# Reading a minibinder interface on a Hymenobacter DUF1871 protein

A tryptophan, presenting its broad indole ring from a helix, was the most distinctive residue of this site on a DUF1871 domain-containing protein from Hymenobacter. The rest of the site mixed hydrophobic patches with polar and charged side chains, and a 66-residue minibinder lay against it with three helices. All structures and binding effects here came from computational models, and none was measured.

Target sequence: MVTLTEHLFTQVNAVLAEWNPIGVPDGPAQDEYQPYVAIVVETWNRSRDVEAALVWVYTQPLGYDINPAFSRATRRFASQLNQLLQAQEGA

Starting binder sequence: QSPAEIEAERYQEQKQREQLLAFLRTLEEKAKDDPRKLARVRRGIAPYLAFIDEGGYEKALELAAQ

Computed backbone of the complex, before any changes:
């Protein structure tokens, strides 16, 4: 289980900004997904299935439909989040 | 899974929810003097509450299984 600190928030937000599934420009991307950091952390602490959190964010608050390109990118960035969050549980 | 294990899990989930919501409220307080940042933080609170309180987590697991 991880605790959401400002440092972890910044790290998770950076991965979400790189994920950038709606394709906003890089500057705005640093801000667009900040609202969803707590959802990623909550999902990690409950089930470790952060991919599910990313799918929920894309389809529900953002309102898009799943497609194969989205799924491939989301699996990759979920793997990055898994590595980040796993490392945090040791700290 | 025993009843005691289920109750312990629910307690830990409740404590985590309280911590995460408290963190979001501190971001809200820090953003009070920047209207754009404040609006962004507030836009995150409602989705988080829907996710934890209104079945969003369970729906996320269903959507990911498709």
């Amino acid at each position: 289980m991880v605790t959401l600190t400002e440092h972890l928030f910044t790290q998770v937000n950076a991965v979400l900004a790189e994920w950038n599934p709606i394709g906003v420009p890089d500057g705005p991307a640093q801000d667009e997904y900040q609202p969803y950091v707590a959802i990623v952390v909550e999902t990690w602490n409950r089930s470790r299935d952060v991919e599910a959190a990313l799918v929920w964010v894309y389809t529900q608050p953002l309102g898009y439909d799943i497609n194969p390109a989205f799924s491939r990118a989301t699996r990759r960035f979920a793997s990055q989040l898994n590595q980040l969050l796993q490392a945090q549980e040791g700290a | 899974q025993s009843p005691a294990e289920i109750e312990a899990e629910r307690y830990q989930e409740q404590k985590q929810r309280e911590q995460l919501l408290a963190f979001l409220r501190t971001l809200e307080e820090k953003a009070k003097d920047d209207p754009r940042k404040l609006a962004r933080v507030r836009r995150g609170i409602a989705p988080y509450l829907a996710f934890i309180d209104e079945g969003g987590y369970e729906k996320a697991l269903e959507l990911a299984a498709q």

Each variant made a single swap in the current lead, meaning the best design up to that point.

## The binder's arginines

R40H, in binder helix 2, left predicted affinity essentially unchanged. Arg40 had rested against target Asp31 and Gln34, forming a salt bridge with the aspartate. Histidine instead hydrogen-bonded to the Asp31 backbone and touched target Glu32 and Pro35, while binder Leu63 lost contact with target Gln60. The new interactions may have roughly repaid the lost ones, and the starting design remained the current lead.

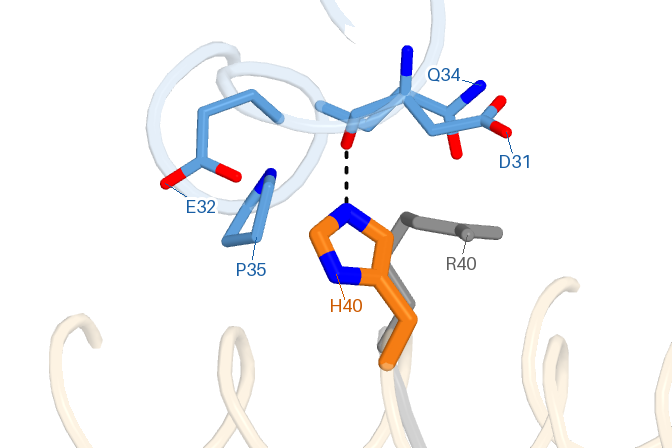
R40H is shown with the old side chain in gray, the new one in orange, and target Asp31, Glu32, Gln34 and Pro35 in blue. Dashes in these pictures mark polar contacts in a single prediction; some don't hold up in repeat predictions, and the text doesn't count them.

R17V, in helix 1, was computed to be unfavorable and was dropped. Binder Arg17 had only grazed target Glu42, yet the valine variant could not be placed reliably on the target. Valine removes a positive charge near that glutamate and, being beta-branched, suits helices poorly; either effect could have contributed.

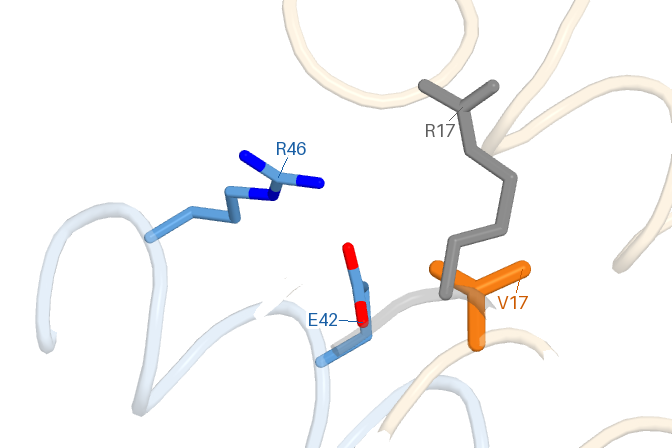
R17V is shown beside target Glu42 and Arg46.

## Along helix 3

Predicted affinity was lower with L63A, so leucine stayed. Binder Leu63 had leaned on target Gln60, and the alanine variant gave no dependable model of the complex. A lone methyl group probably could not cover the surface that leucine had reached.

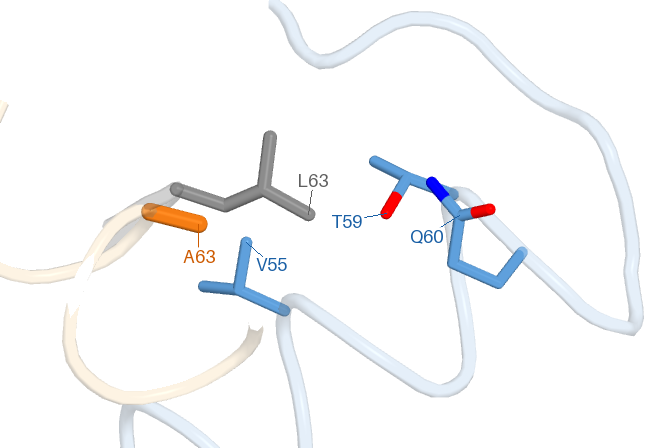
L63A appears with target Val55, Thr59 and Gln60.

The E58L variant also had lower predicted affinity and was set aside. Binder Glu58 had formed a salt bridge with target Arg46, which an uncharged leucine cannot do. The variant's binding geometry was uncertain, but the missing charge pair was a plausible cause.

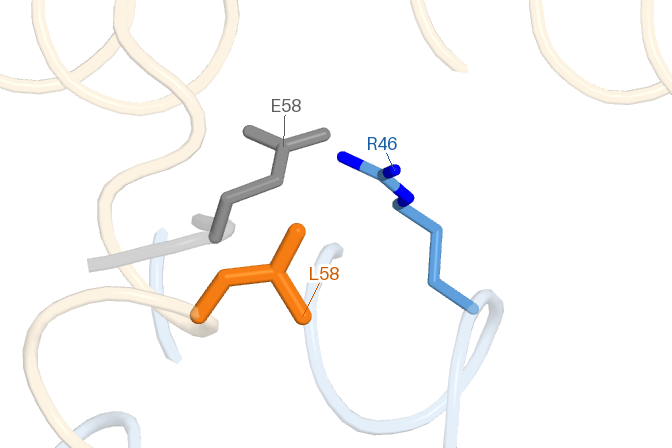
E58L is drawn next to target Arg46.

## The face of helix 1

Q19M was computed to be unfavorable and was not kept. Binder Gln19 had no consistent partner on the target, and the methionine variant had no well-defined placement. The contacts did not explain this result.

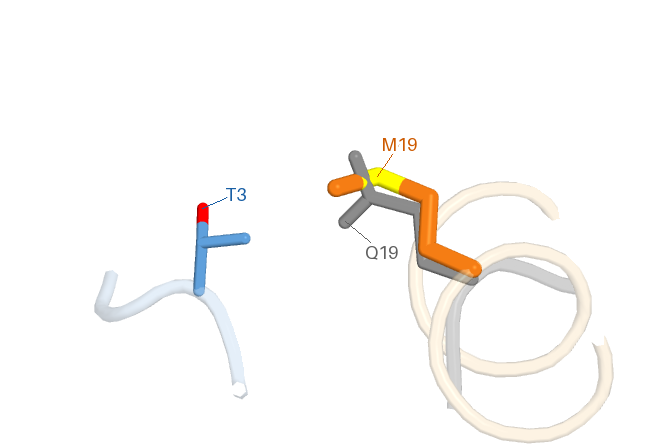
Q19M is shown with target Thr3.

With F23L, predicted affinity fell, and phenylalanine was retained. The ring of binder Phe23 had spread across Leu4, Thr5, Glu6 and Phe9 near the target's N-terminus. No trustworthy arrangement emerged for leucine, which is also hydrophobic but may have been too small, or not flat enough, to span this patch.

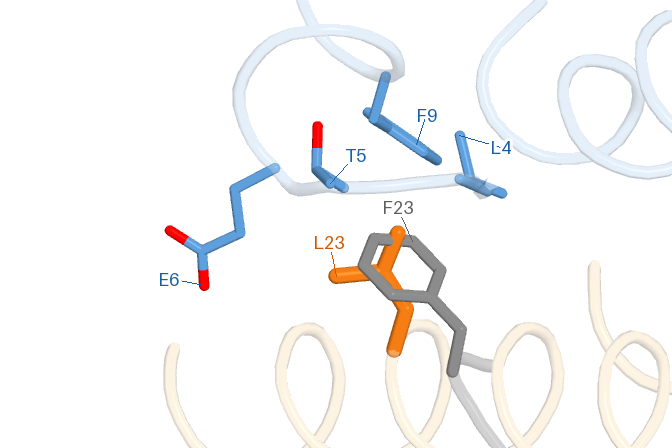
F23L appears among target Leu4, Thr5, Glu6 and Phe9.

E13D gave higher predicted affinity and became the current lead. Binder Glu13 had formed a salt bridge with target Arg46; aspartate, shorter by a methylene, preserved the bridge and also nestled against the arginine. A shorter side chain has less flexibility to lose on binding, which may have helped. Elsewhere, binder Pro47 picked up target Pro35, and binder Leu63 shifted from target Gln60 to Trp56, so the benefit need not have been purely local.

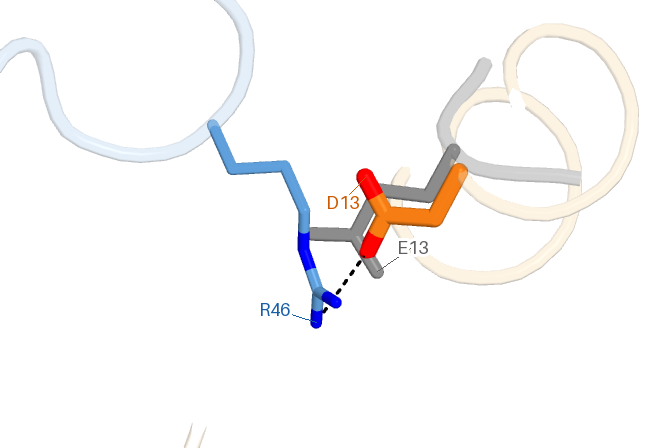
E13D is shown alongside target Arg46.

## The edges of the interface

A64L, near the end of helix 3, was computed to be unfavorable relative to the E13D design, which remained the current lead. Binder Ala64 had sat against target Ala52. Leucine reached target Glu51 as well, and binder Lys59 gained contact with target Gln60. The added contact brought no reward, perhaps because a long nonpolar side chain crowded a glutamate that prefers water.

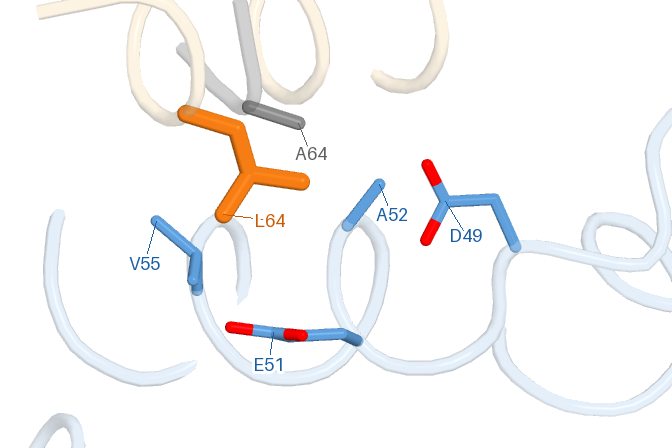
A64L is drawn with target Asp49, Glu51, Ala52 and Val55.

Predicted affinity rose with L27Q, in helix 1, and this swap joined E13D in the current lead. Binder Leu27 had been touching target Glu6 and Phe9. Glutamine gave up the phenylalanine but stayed against Glu6 and hydrogen-bonded to it. An amide can donate a hydrogen bond to a carboxylate, which probably made it a better neighbor than a hydrocarbon.

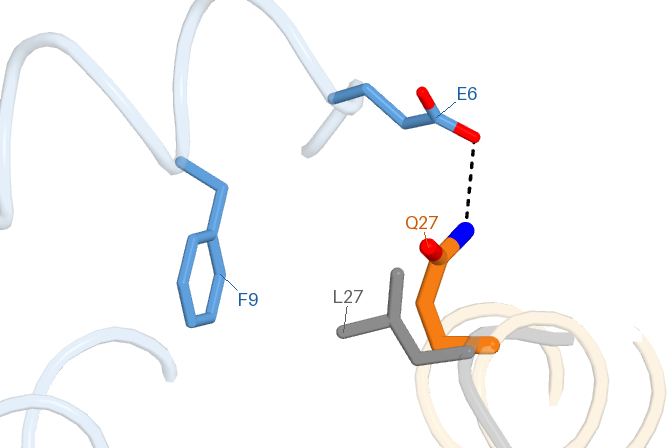
L27Q appears beside target Glu6 and Phe9.

K59E, in helix 3, was computed to be about neutral and was not carried forward. In the current lead, binder Lys59 lay against target Trp56. Glutamate kept that contact, hydrogen-bonded to the tryptophan and touched target Gln60, while binder Tyr48 gained target Ile39. Tolerance of a full charge reversal suggested that the sign of the charge mattered little here.

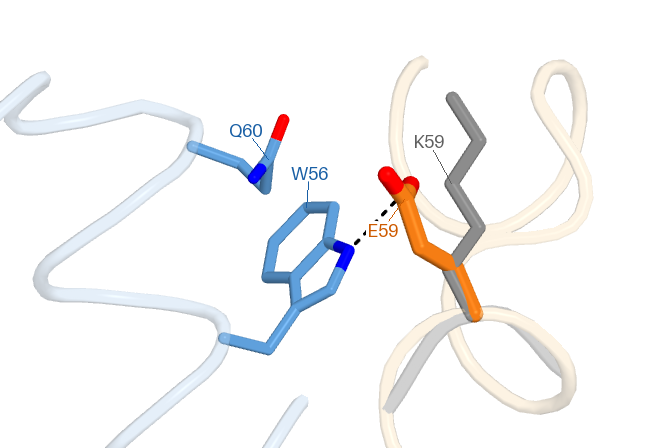
K59E is shown with target Trp56 and Gln60.

Back on helix 1, K30M lowered predicted affinity, so lysine stayed. Binder Lys30 had made a salt bridge with target Glu6, whereas methionine hardly reached that residue. Because the side chains are similar in length, the loss most likely reflected the missing positive charge.

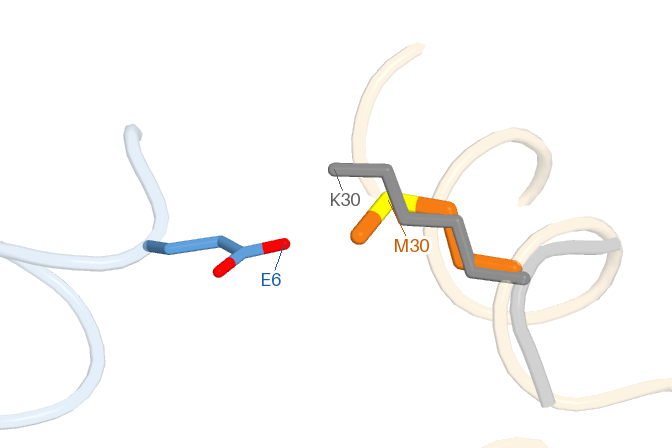
K30M is drawn beside target Glu6.

## The central hydrophobic patch and its borders

F51L, in helix 2, was computed to be strongly unfavorable and was discarded. Binder Phe51 had fitted against target Ile39, Glu42 and Trp56, and with leucine the binder's position could no longer be assigned with confidence. Hydrophobicity alone apparently could not replace the broad aromatic ring.

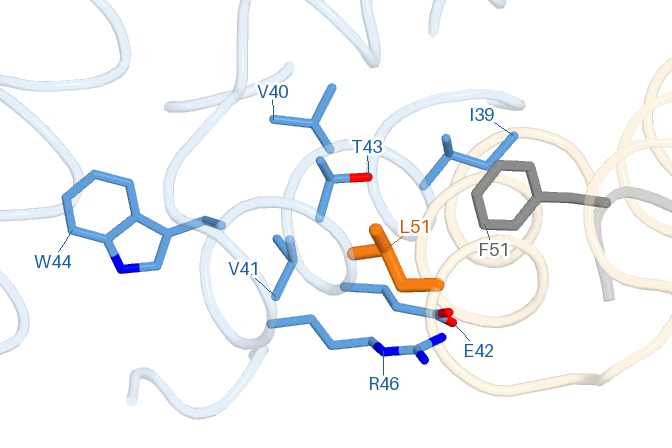
The F51L variant is laid onto the earlier design's pose, with target residues including Ile39, Glu42, Thr43 and Arg46.

Predicted affinity was also far lower for F51A than for the current lead, which kept its phenylalanine. This variant likewise lacked a reliable bound structure. Cutting the side chain back to a methyl presumably left a gap beside target Ile39 and Trp56.

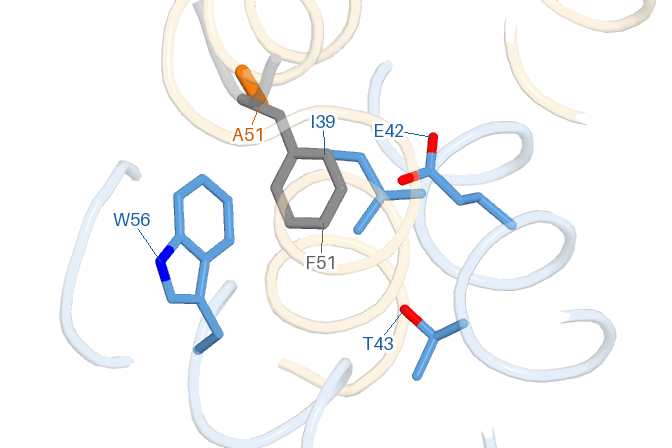
The F51A variant is laid onto the earlier design's pose, with target Ile39, Glu42, Thr43 and Trp56.

P47A, a turn earlier in helix 2, gave much higher predicted affinity and entered the current lead. By then binder Pro47 was resting on target Pro35; alanine lay against target Tyr36 instead. Binder Leu24 gained target Ala38, and binder Arg40 added a hydrogen bond to target Gln34 and contact with Pro35. Meanwhile, binder Arg17 and Gln27 lost their packing against target Glu42 and Glu6, respectively.

Proline lacks the backbone NH needed for helical hydrogen bonding, whereas alanine strongly favors helices. The scattered changes suggested that a more regular helix 2 let the binder seat itself better.

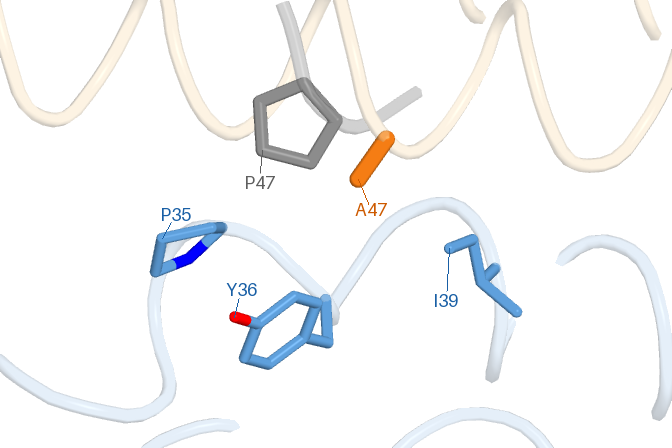
P47A appears with target Pro35, Tyr36 and Ile39.

A64V, in helix 3, made no appreciable difference to predicted affinity, and alanine was kept. Where binder Ala64 had touched only target Ala52, valine also reached Glu51 and Val55. Binder Leu63 gained target Val55, while binder Phe51 lost target Glu42. Since valine met Glu51 without a net penalty, leucine's trouble here probably lay in its size or shape more than in that contact itself.

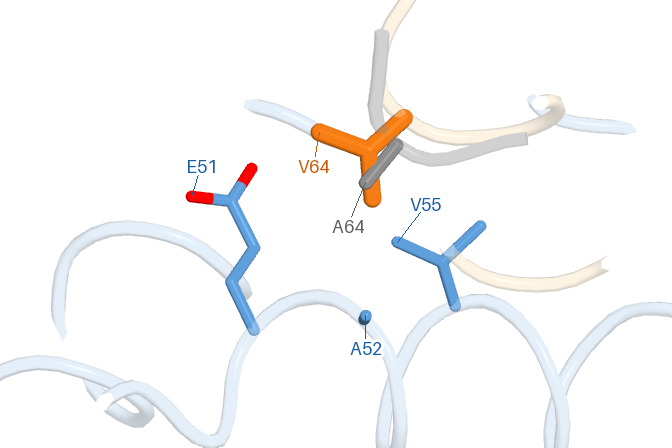
A64V is shown with target Glu51, Ala52 and Val55.

F51M was computed to be unfavorable and was not adopted. Methionine reached target Ile39, Glu42 and Trp56, just as phenylalanine had, and binder Ala47, Ala50 and Ile52 gained target Pro61, Trp56 and Glu42, respectively. However, binder Gln16 came away from Glu42, and binder Arg40 lost its salt bridge to target Asp31 and its hydrogen bond to Gln34. Together with the leucine and alanine results, this suggested that a rigid ring positioned the binder in a way that smaller or more flexible side chains could not.

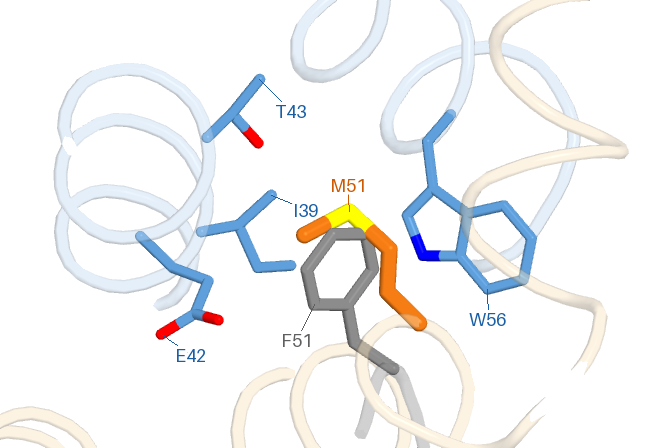
F51M is drawn among target Ile39, Glu42, Thr43 and Trp56.

## The whole interface

The best design overall was E13D/L27Q/P47A, with a confidently modelled interface and much higher predicted affinity than the start.

Final binder sequence: QSPAEIEAERYQDQKQREQLLAFLRTQEEKAKDDPRKLARVRRGIAAYLAFIDEGGYEKALELAAQ

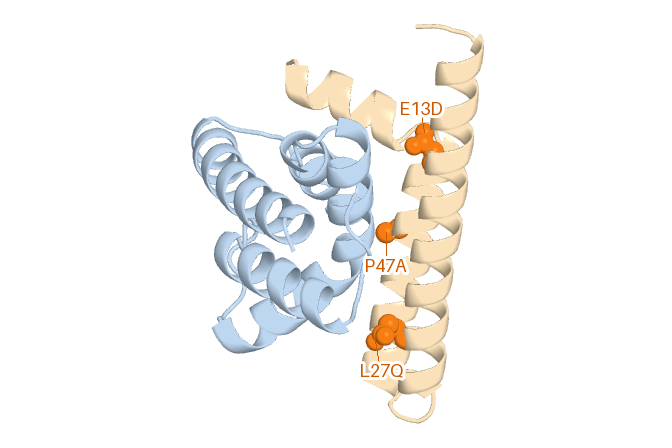
The final complex shows the target in pale blue, the binder in pale orange and the E13D/L27Q/P47A side chains as orange spheres.

The predictions favored phenylalanine at binder position 51, against target Ile39 and Trp56, and at position 23, over the target's N-terminal patch. Binder Leu20, Tyr48 and Tyr57 also packed broadly, although no swap tested them. Around these, the models preferred complementary polar groups: binder Asp13 and Glu58 for target Arg46, and binder Gln27 and Lys30 for target Glu6. Helix-friendly alanine at binder position 47 brought the largest predicted gain, while position 40 accepted arginine or histidine, 59 lysine or glutamate, and 64 alanine or valine.

On the binder, the predictions argued against replacing either phenylalanine anchor with the nonaromatic residues tried, trading the charges at 30 or 58 for hydrophobic side chains, trimming Leu63, or placing leucine at 64. They also disfavored valine at 17 and methionine at 19, so even positions with little target contact were not always free to change.